# Building a Binder for a Bacterial tRNA Methyltransferase, One Mutation at a Time

What are we trying to hold? The target is tRNA (cytidine(34)-2'-O)-methyltransferase from Bacteria, an enzyme that methylates a ribose in the tRNA anticodon.

Target sequence: MPAPCPLHIILYQPEIPPNTGNIVRLCRVTGATLHLIHPLGFSWDDKQLKRAGLDYWREVAIHHHDDWQEFHRAFNGRVLAATTKTERSLFEVRFQPGDGLLFGPESRGLPPEQIEGADSAFRIPMVDDVRSLNLSSAAAVGLYTAWHQLGGV

Where does the binder sit? Its site is mostly loops, with some helix and a touch of strand. One part is rich in positive charge, with Arg78, Arg88 and Arg94 near Phe95, Gln96 and Pro97. Another carries negative charge, at Glu116 and Asp119. Gln149, Leu150 and Gly151 lie at a further edge.

The binder is a small protein whose first two helices do most of the touching.

Starting design: QKLSPGDPEFRRRYAARGAAPNREAKAEVRRLREENGGTFSPEQREEKRAIKRRNEAEVDRIYDELAQ

In silico complex, binder last:
């Protein structure tokens, strides 16, 4: 049984409740910490969470941040932006414990300011002529790649 | 000294040696922001990028040194 994942998932203004719900579940099973940078595209309340099947969200370390500046002031690890605007592959990143993987809103990806505000960036490789990965898929691939590299799994 | 990246000793040493550079880079960027009242000029944005690139290179160098 592995020790809890020492990594963070950071969602910048997520818009689609099922995607966030799947990522909460991901953090529950891995022990990773979740950060939600507001505004969200949905209400964070008990009814919405129960409808999404998230009865145990209270067991996940979830931090809510009013905006990017508040998050950046509070967060002490490296921030690594997941973006198609870089050539460095996810699989070439050398992860550190305490790293945070930053993902953008589903409709538009990370804005330039948040990419520039991150400490580093990576791209998840994809075949040509396809839509980007679903947010929860990207988070899972990124998190497990990093966790495996660190020897957690 | 040569360690496999999967070795618990590699992971321990890499994590430990990377902590100070990461902390120092964060502190440098904070000082730069404070000098300009909480924002970055175009010149300071380039300086911030350089700080982050140097830190990434240093963390990568530590990894490679331990894996030799």
């Amino acid at each position: 049984m592995p020790a809890p994942c020492p990594l963070h998932i950071i969602l910048y203004q997520p818009e689609i409740p099922p995607n966030t719900g799947n990522i909460v579940r991901l953090c529950r099973v891995t022990g990773a910490t979740l950060h939600l940078i507001h505004p969200l595209g949905f209400s964070w309340d008990d009814k919405q969470l129960k409808r999404a099947g998230l009865d145990y969200w209270r067991e996940v370390a979830i931090h809510h941040h009013d905006d990017w500046q508040e998050f950046h002031r509070a967060f002490n690890g490296r921030v690594l932006a997941a973006t198609t605007k870089t050539e460095r592959s996810l699989f070439e990143v050398r992860f550190q414990p305490g790293d945070g993987l930053l993902f953008g809103p589903e409709s538009r990806g990370l804005p330039p300011e948040q990419i520039e505000g991150a400490d580093s960036a990576f791209r998840i490789p994809m075949v040509d002529d396809v839509r980007s990965l679903n947010l929860s898929s990207a988070a899972a691939v990124g998190l497990y790649t990093a966790w495996h590299q660190l020897g957690g799994v | 000294q040569k360690l496999s990246p999967g070795d618990p000793e590699f992971r321990r040493r890499y994590a430990a040696r990377g902590a100070a550079p990461n902390r120092e880079a964060k502190a440098e960027v904070r000082r730069l922001r404070e000098e300009n009242g909480g924002t970055f000029s175009p010149e300071q944005r380039e300086e911030k990028r350089a700080i982050k690139r140097r830190n990434e290179a240093e963390v990568d160098r530590i990894y490679d040194e331990l894996a030799q």

Every structure and every binding outcome here is computed, not measured, and any of them could be mistaken.

## 1. Methionine in place of Val59

What does a longer, still greasy side chain do at position 59, in the binder's second helix? Predicted affinity is lower, and the starting design stays the best design so far. Val59 only grazes the target's Arg78, Arg94 and Gln96. For Met59 the model offers no placement to trust, so the contacts do not explain the drop.

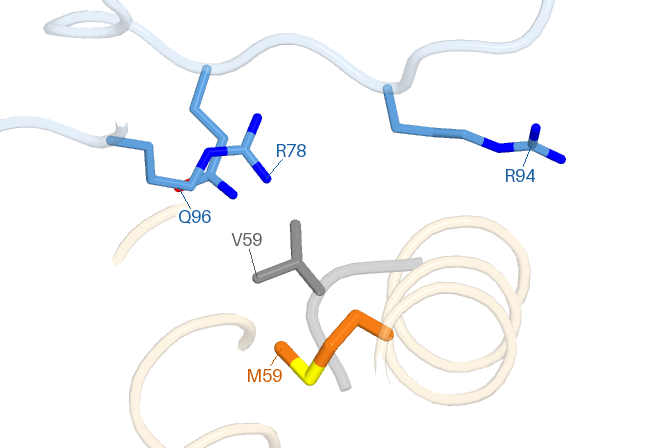
Methionine in place of Val59, with target residues Arg78, Arg94 and Gln96; the old side chain is gray, the new one orange and the target blue. Here and below, any dashes link polar atoms that lie close in one sampled model; some don't hold up in repeat predictions, and the text doesn't count them.

## 2. Asparagine in place of Ala15, isoleucine in place of Arg45, valine in place of Tyr63

Can three positions change at once, one in helix 1 and two in helix 2? This mutant is predicted to impair binding, and none of its mutations is kept. Ala15 packs against the target's Pro97, Arg45 lightly touches Glu116, and Tyr63 lies against Arg94. None of the replacements gets a reliable placement. Valine lacks tyrosine's broad ring, which may matter beside Arg94, but the three mutations cannot be told apart.

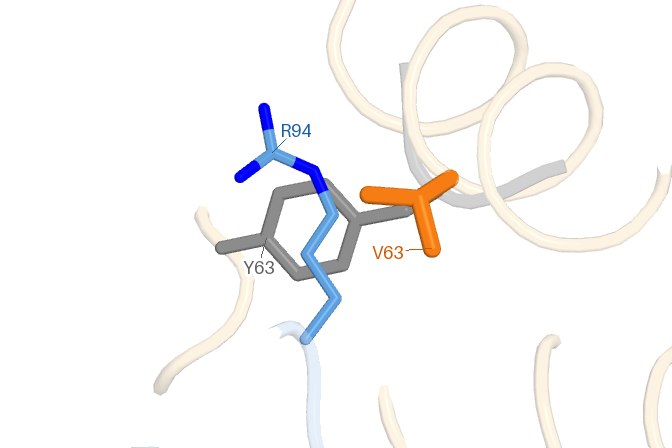
Valine in place of Tyr63, laid onto the earlier design's pose, with target residue Arg94.

## 3. Asparagine in place of Lys48

Does helix 2 need the positive charge at position 48? The mutation is predicted to boost binding, so Asn48 joins the best design so far. Lys48 forms a salt bridge with the target's Glu116, while Asn48 hardly touches it. Yet the binder's Arg45 now makes a salt bridge with that same glutamate. Perhaps one basic partner can stand in for another here.

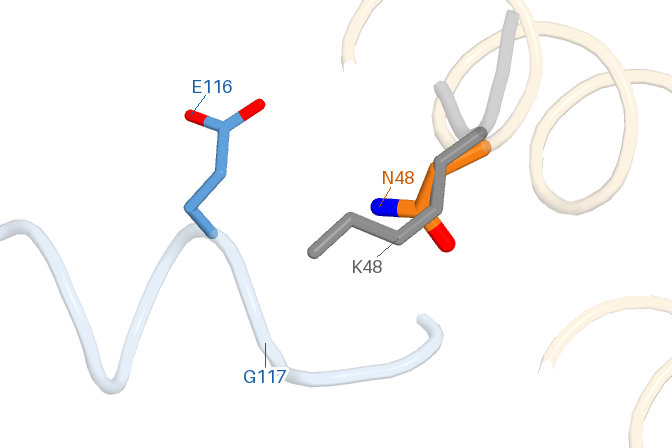
Asparagine in place of Lys48, with target residues Glu116 and Gly117.

## 4. Tryptophan in place of Tyr14, methionine in place of Lys26, lysine in place of Arg30

What if three side chains along helix 1 change together? This mutant scores far below the best design so far in predicted binding, and that design stands. Tyr14 packs on the target's Arg94, Phe95 and Gln96, and its side chain hydrogen-bonds to the backbone of Arg94 and Phe95. Lys26 reaches the backbone of Gly77 and pairs with Asp119. Arg30 hydrogen-bonds to Asn76 and to the backbone of Arg73 and Phe75. No replacement is placed with confidence. Uncharged methionine cannot pair with Asp119, a likely cost, though the blame cannot be divided.

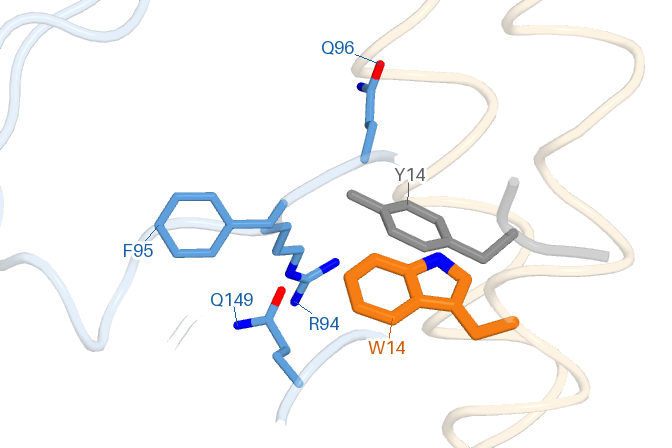
Tryptophan in place of Tyr14, with target residues Arg94, Phe95, Gln96 and Gln149.

## 5. Methionine in place of Val59, now beside Asn48

Does the first mutation fare differently now that Asn48 is in place? It is expected to reduce affinity again, and Val59 remains. The valine still makes only glancing contact with the target's Arg78, Arg94 and Gln96, and the methionine still has no dependable position. As before, the contacts leave the result unexplained.

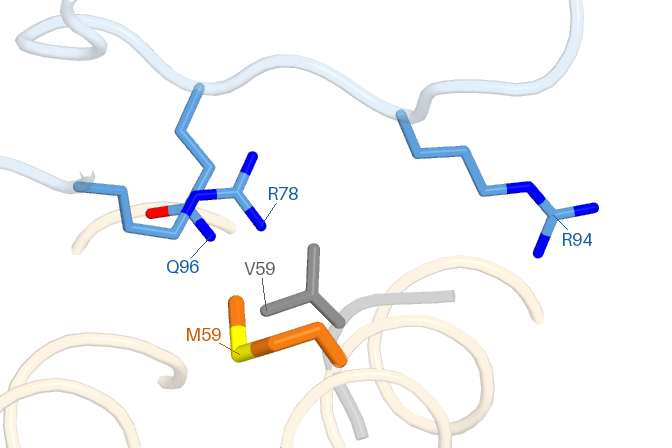
Methionine in place of Val59 in the Asn48 background, with target residues Arg78, Arg94 and Gln96.

## 6. Leucine in place of Tyr14, glutamate in place of Val59, threonine in place of Asp64

Could a plain greasy side chain replace the tyrosine, while helix 2 gains one acid and loses another? Predicted affinity is much lower, and all three mutations are dropped. Tyr14 is the binder's main contact with the target's Arg94, Phe95 and Gln96, and Asp64 forms a salt bridge with Arg94. The new side chains have no settled positions. Leucine has no hydroxyl for tyrosine's hydrogen bonds, and threonine no charge for Arg94. Either loss could contribute.

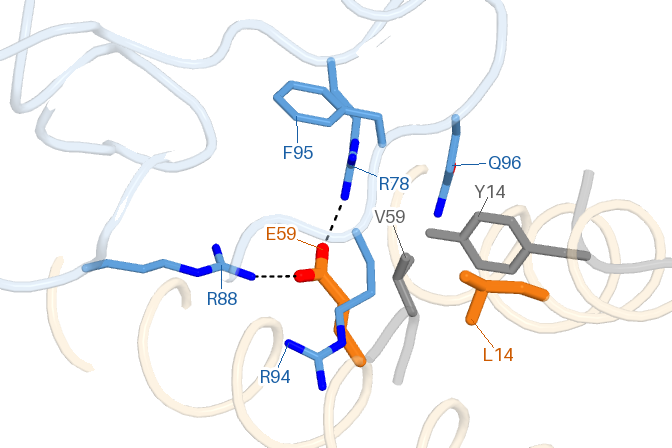
Leucine in place of Tyr14 and glutamate in place of Val59, with target residues Arg78, Arg88, Arg94, Phe95 and Gln96.

## 7. Glutamine in place of Asn22

What does slightly more length do at position 22 of helix 1, with the chemistry unchanged? The mutation is predicted to diminish binding, and Asn22 stays. The asparagine packs on the target's Arg78, whereas Gln22 packs on Gln96 instead. Elsewhere, Glu56 no longer packs on Arg88 and Asp60 loses its salt bridge with it. Those weakened contacts with a charged residue may account for the drop.

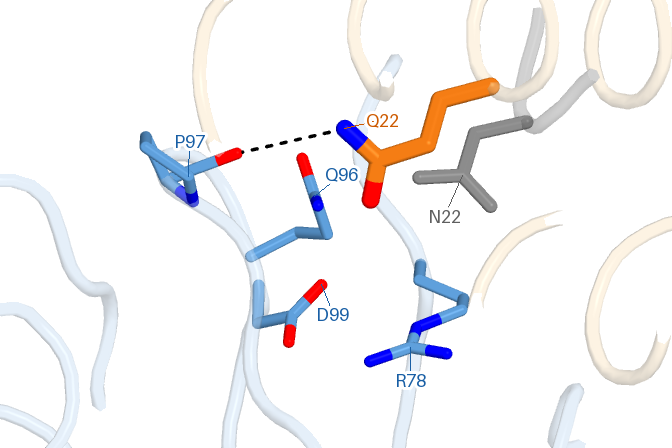
Glutamine in place of Asn22, with target residues Arg78, Gln96, Pro97 and Asp99.

## 8. Glutamate in place of Arg49

Can a charge be reversed in helix 2 right beside an acidic target residue? Predicted affinity is about the same, and Arg49 is kept. Arg49 forms a salt bridge with the target's Glu116; Glu49, with like charge, hardly touches it. Meanwhile Lys26 packs on Asn76, Asn48 hydrogen-bonds to the backbone of Glu116, and Glu56 stops packing on Arg88. The gains may offset the losses.

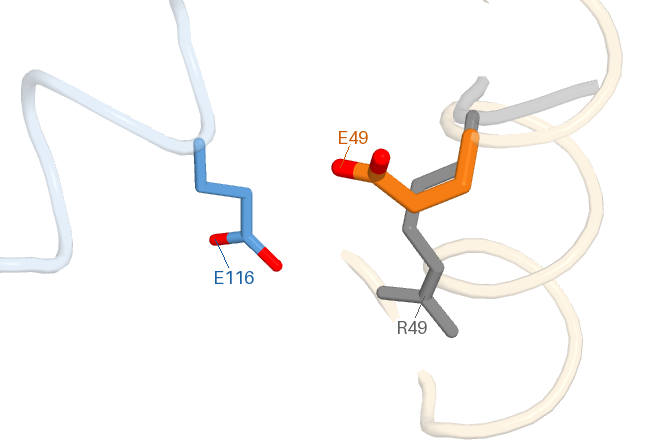
Glutamate in place of Arg49, with target residue Glu116.

## 9. Tryptophan in place of Arg11, tryptophan in place of Tyr14, tyrosine in place of Lys52

How does the interface take three new aromatic side chains? The mutant scores far below the best design so far in predicted binding, and nothing is carried forward. Arg11 packs on the target's Leu150 and Gly151, and Tyr14 grips the stretch from Arg94 to Gln96. Lys52 hydrogen-bonds to the backbone of Glu116, Gly117 and Ala118 and packs on Ala118 and Asp119. The model settles none of the three newcomers. Losing lysine's charge near acidic residues may hurt, but this mutant alone cannot show it.

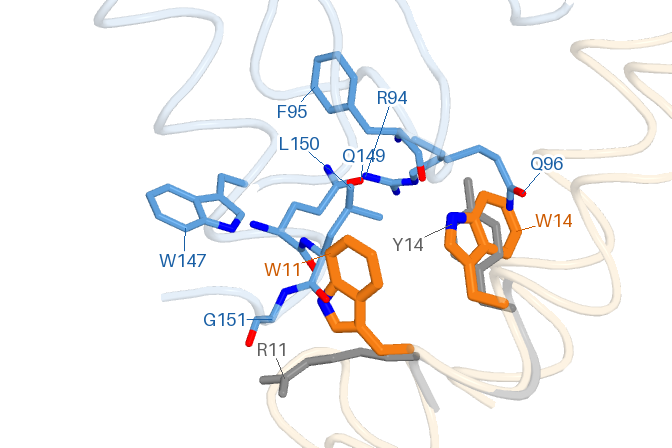
Tryptophan in place of Tyr14 and of Arg11, laid onto the earlier design's pose, with target residues Arg94, Phe95, Gln96, Trp147, Gln149, Leu150 and Gly151.

## 10. Asparagine in place of Lys26, glutamate in place of Asp60, serine in place of Asp64

What if one charge is lengthened and two are removed? This mutant is predicted to impair binding severely, so the three original residues stay. Lys26 pairs with the target's Asp119, Asp60 with Arg88, and Asp64 with Arg94. No trustworthy placement exists for any replacement. Asparagine and serine are neutral and cannot form those salt bridges, a plausible cause, though the three effects remain tangled.

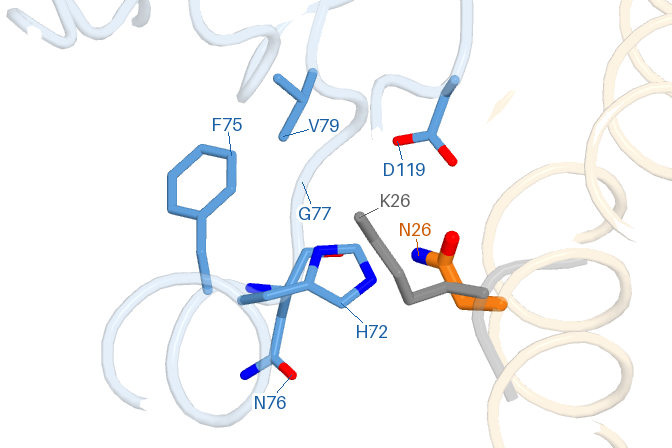
Asparagine in place of Lys26, laid onto the earlier design's pose, with target residues His72, Phe75, Asn76, Gly77, Val79 and Asp119.

## 11. Tyrosine in place of Lys52

Is position 52 sensitive when it changes alone? Predicted affinity is far lower, and Lys52 stays. The lysine's side chain hydrogen-bonds to the backbone of the target's Glu116, Gly117 and Ala118, and packs on Ala118 and Asp119. Tyr52 has no reliable position. Here only one residue changes, so the drop belongs to this mutation; tyrosine's missing positive charge is a likely reason.

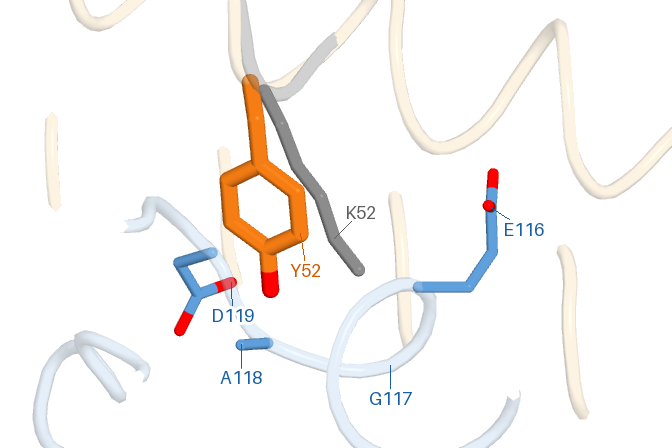
Tyrosine in place of Lys52, laid onto the earlier design's pose, with target residues Glu116, Gly117, Ala118 and Asp119.

## 12. Asparagine in place of Lys26

And position 26, on its own? The mutation is expected to reduce affinity greatly, so the lysine remains. Lys26 forms a salt bridge with the target's Asp119 and hydrogen-bonds to the backbone of Gly77. Asn26, shorter and neutral, is not placed with any certainty. The lost charge probably matters.

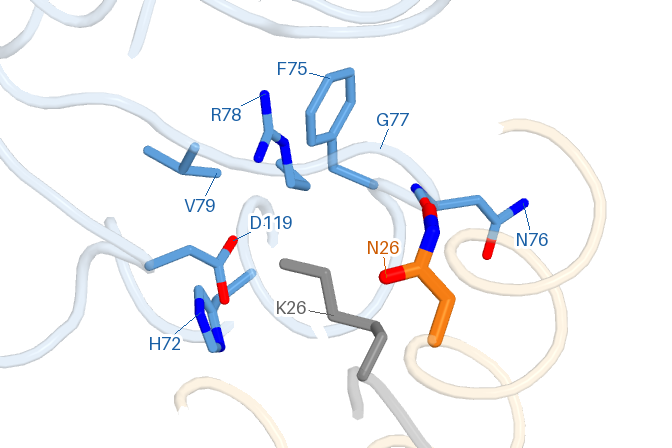
Asparagine in place of Lys26, with target residues His72, Phe75, Asn76, Gly77, Arg78, Val79 and Asp119.

## 13. Phenylalanine in place of Tyr14, arginine in place of Lys26, arginine in place of Glu56

What if position 14 keeps its ring, position 26 keeps its charge, and position 56 reverses its own? The mutant scores far below the best design so far in predicted binding, and all three mutations are set aside. Glu56 forms a salt bridge with the target's Arg88 and hydrogen-bonds to Ser120. None of the new side chains is confidently placed. Arg56 would set positive against positive, which may be harmful, but the other two mutations are not cleared.

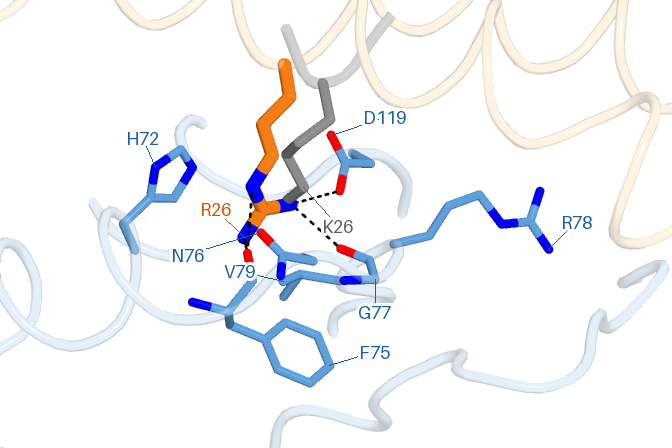
Arginine in place of Lys26, with target residues His72, Phe75, Asn76, Gly77, Arg78, Val79 and Asp119.

## 14. Aspartate in place of Glu56

Does the acid at position 56 tolerate being shortened? It is predicted to improve binding, and Asp56 enters the best design so far. Asp56 keeps every contact Glu56 had: packing and a salt bridge with the target's Arg88, and a hydrogen bond to Ser120. Tyr14 even loses its backbone hydrogen bond to Gln96. The contacts show why the change is tolerated, not why it helps.

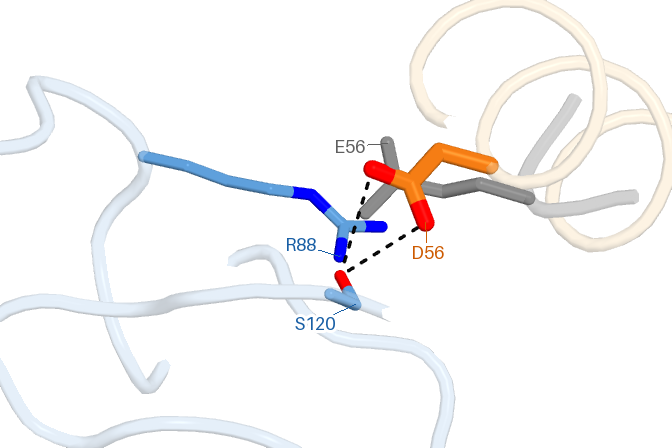
Aspartate in place of Glu56, with target residues Arg88 and Ser120.

## 15. Phenylalanine in place of Pro5, leucine in place of Lys52, glutamate in place of Asp60

Can a greasy side chain do the work of Lys52 if two other positions shift too? Predicted affinity falls far, and the mutant is discarded. Pro5, in a loop, only brushes the target's Gln149. Lys52 holds the backbone of Glu116 and Ala118 and packs on Asp119, while Asp60 pairs with Arg88 and packs on Arg94. All three replacements lack a confident placement. Leucine has neither charge nor hydrogen-bonding ability, a probable handicap at 52, though the mutations came together.

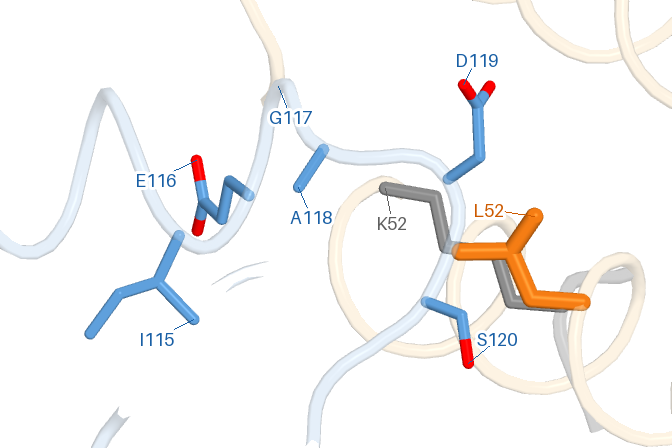
Leucine in place of Lys52, laid onto the earlier design's pose, with target residues Ile115, Glu116, Gly117, Ala118, Asp119 and Ser120.

## 16. Methionine in place of Val59, now beside Asp56

Does the shorter acid at 56 change the answer for methionine at 59? The mutation is predicted to diminish binding, this time by a wide margin, and Val59 is retained. The valine now packs on the target's Gln96, while Met59 has no clear position. Nothing in the contacts says why the drop is larger.

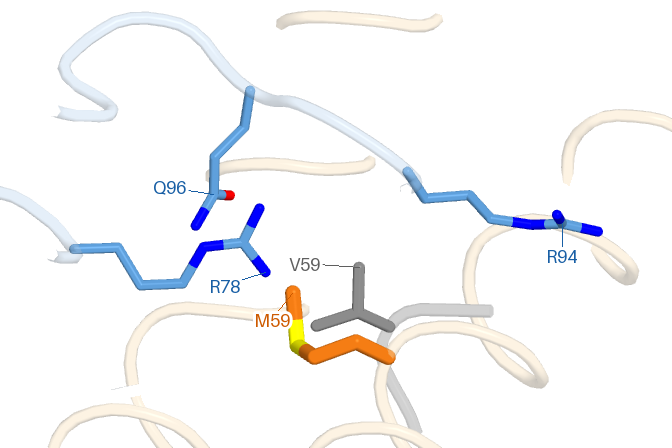
Methionine in place of Val59 in the Asp56 background, with target residues Arg78, Arg94 and Gln96.

## 17. Alanine in place of Pro21, tryptophan in place of Asn22, methionine in place of Val59

What if methionine at 59 arrives with a large aromatic at 22 and an alanine beside it? The mutant scores far above the best design so far in predicted binding, and all three mutations are carried forward. Asn22 hydrogen-bonds to the target's Gln96; Trp22 packs on Gly77, Arg78 and Gln96. Met59 packs on Arg78 and Gln96. Position 21 has no steady target contact before or after. The backbones of Tyr14 and Ala19 gain hydrogen bonds to Gln96, though Tyr14's side chain loses one to the backbone of Phe95. The larger packing surface probably helps, but no mutant separates the three contributions.

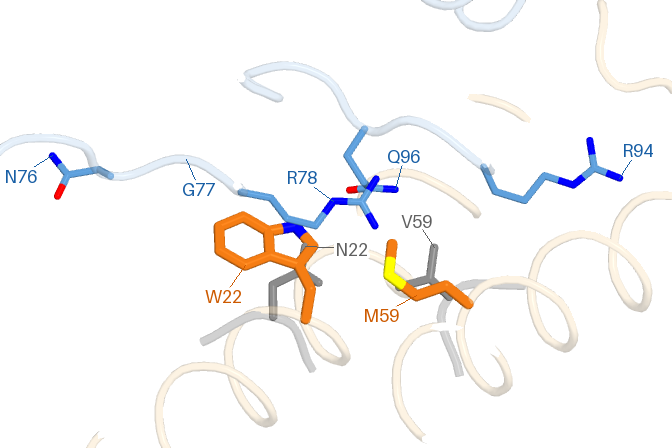
Tryptophan in place of Asn22 and methionine in place of Val59, with target residues Asn76, Gly77, Arg78, Arg94 and Gln96.

## 18. Leucine in place of Ala15

Would more greasy bulk against the target's proline help? The mutation is predicted to impair binding, and Ala15 stays. Both side chains pack on Pro97. With Leu15, however, Arg11 stops packing on Gly151 and Tyr14 loses its backbone hydrogen bond to Gln96. The added size may disturb these neighbors.

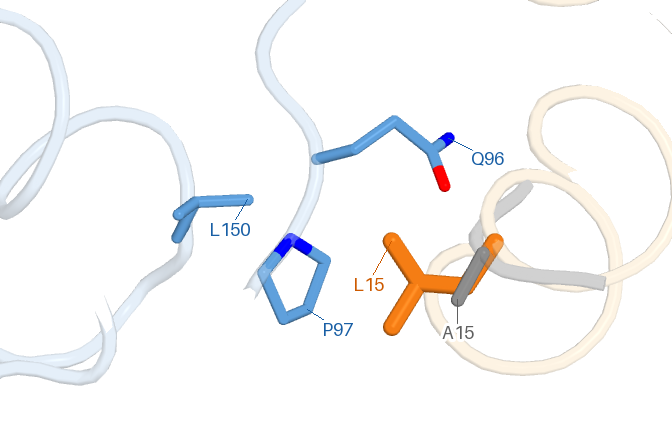
Leucine in place of Ala15, with target residues Gln96, Pro97 and Leu150.

## 19. Arginine in place of Asn48

Should position 48 take up a positive charge again? Predicted affinity is much lower, and Asn48 remains. Asn48 barely meets the target's Glu116, while Arg48 packs on it and forms a salt bridge. In exchange, the binder's Phe40 and Arg45 no longer pack there. Arg48 may simply compete with residues already serving that glutamate.

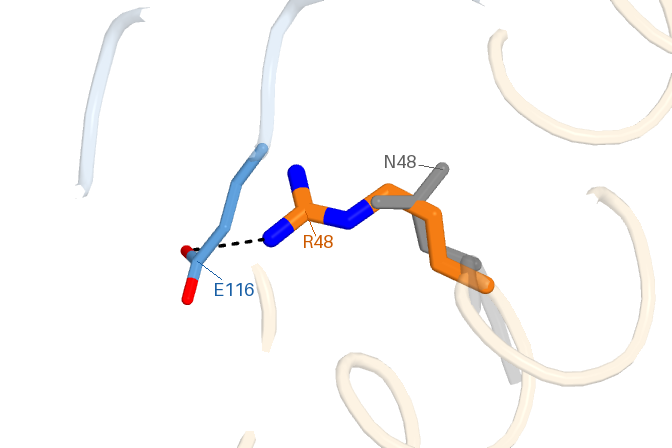
Arginine in place of Asn48, with target residue Glu116.

## What this target wants from a binder

The overall best is therefore the mutant from the seventeenth round, with Ala21, Trp22, Asn48, Asp56 and Met59. It is predicted to bind far better than the starting design.

Final design: QKLSPGDPEFRRRYAARGAAAWREAKAEVRRLREENGGTFSPEQREENRAIKRRNDAEMDRIYDELAQ

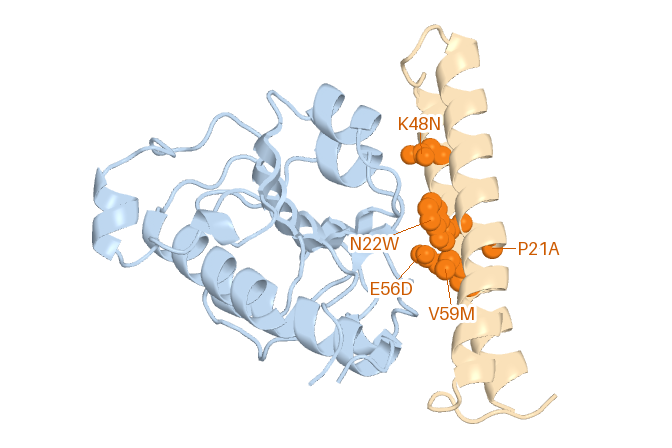
The whole final complex, target pale blue and binder pale orange, with the side chains that differ from the start as orange spheres.

Which positions carry the interface? On the acidic side, the predictions favor lysine at 26, beside Asp119, and lysine at 52, by Glu116 and Asp119. Each fails badly when a neutral side chain replaces it alone. Glu116 also seems well served by Arg45, so position 48 does better with neutral asparagine than with lysine or arginine. Position 49 appears indifferent to its charge.

On the arginine side, the predictions favor an acid at 56, facing Arg88, and the shorter aspartate over glutamate. Asp60 also pairs with Arg88, but its replacement was tried only in company, so its importance is less certain. The same doubt covers Tyr14 and Tyr63, which pack near Arg94.

Around Gly77, Arg78 and Gln96, broad packing looks valuable: tryptophan at 22 with methionine at 59, and alanine at 21. Treat them as a set, since methionine at 59 fails whenever it comes alone. At 15, small alanine suits Pro97 better than leucine.

What should be avoided? The predictions disfavor neutral replacements at 26 and 52, extra positive charge at 48, and added bulk at 15. They also teach a broader caution: a new salt bridge does not guarantee a better binder, and a mutation that fails alone may still belong in a successful combination.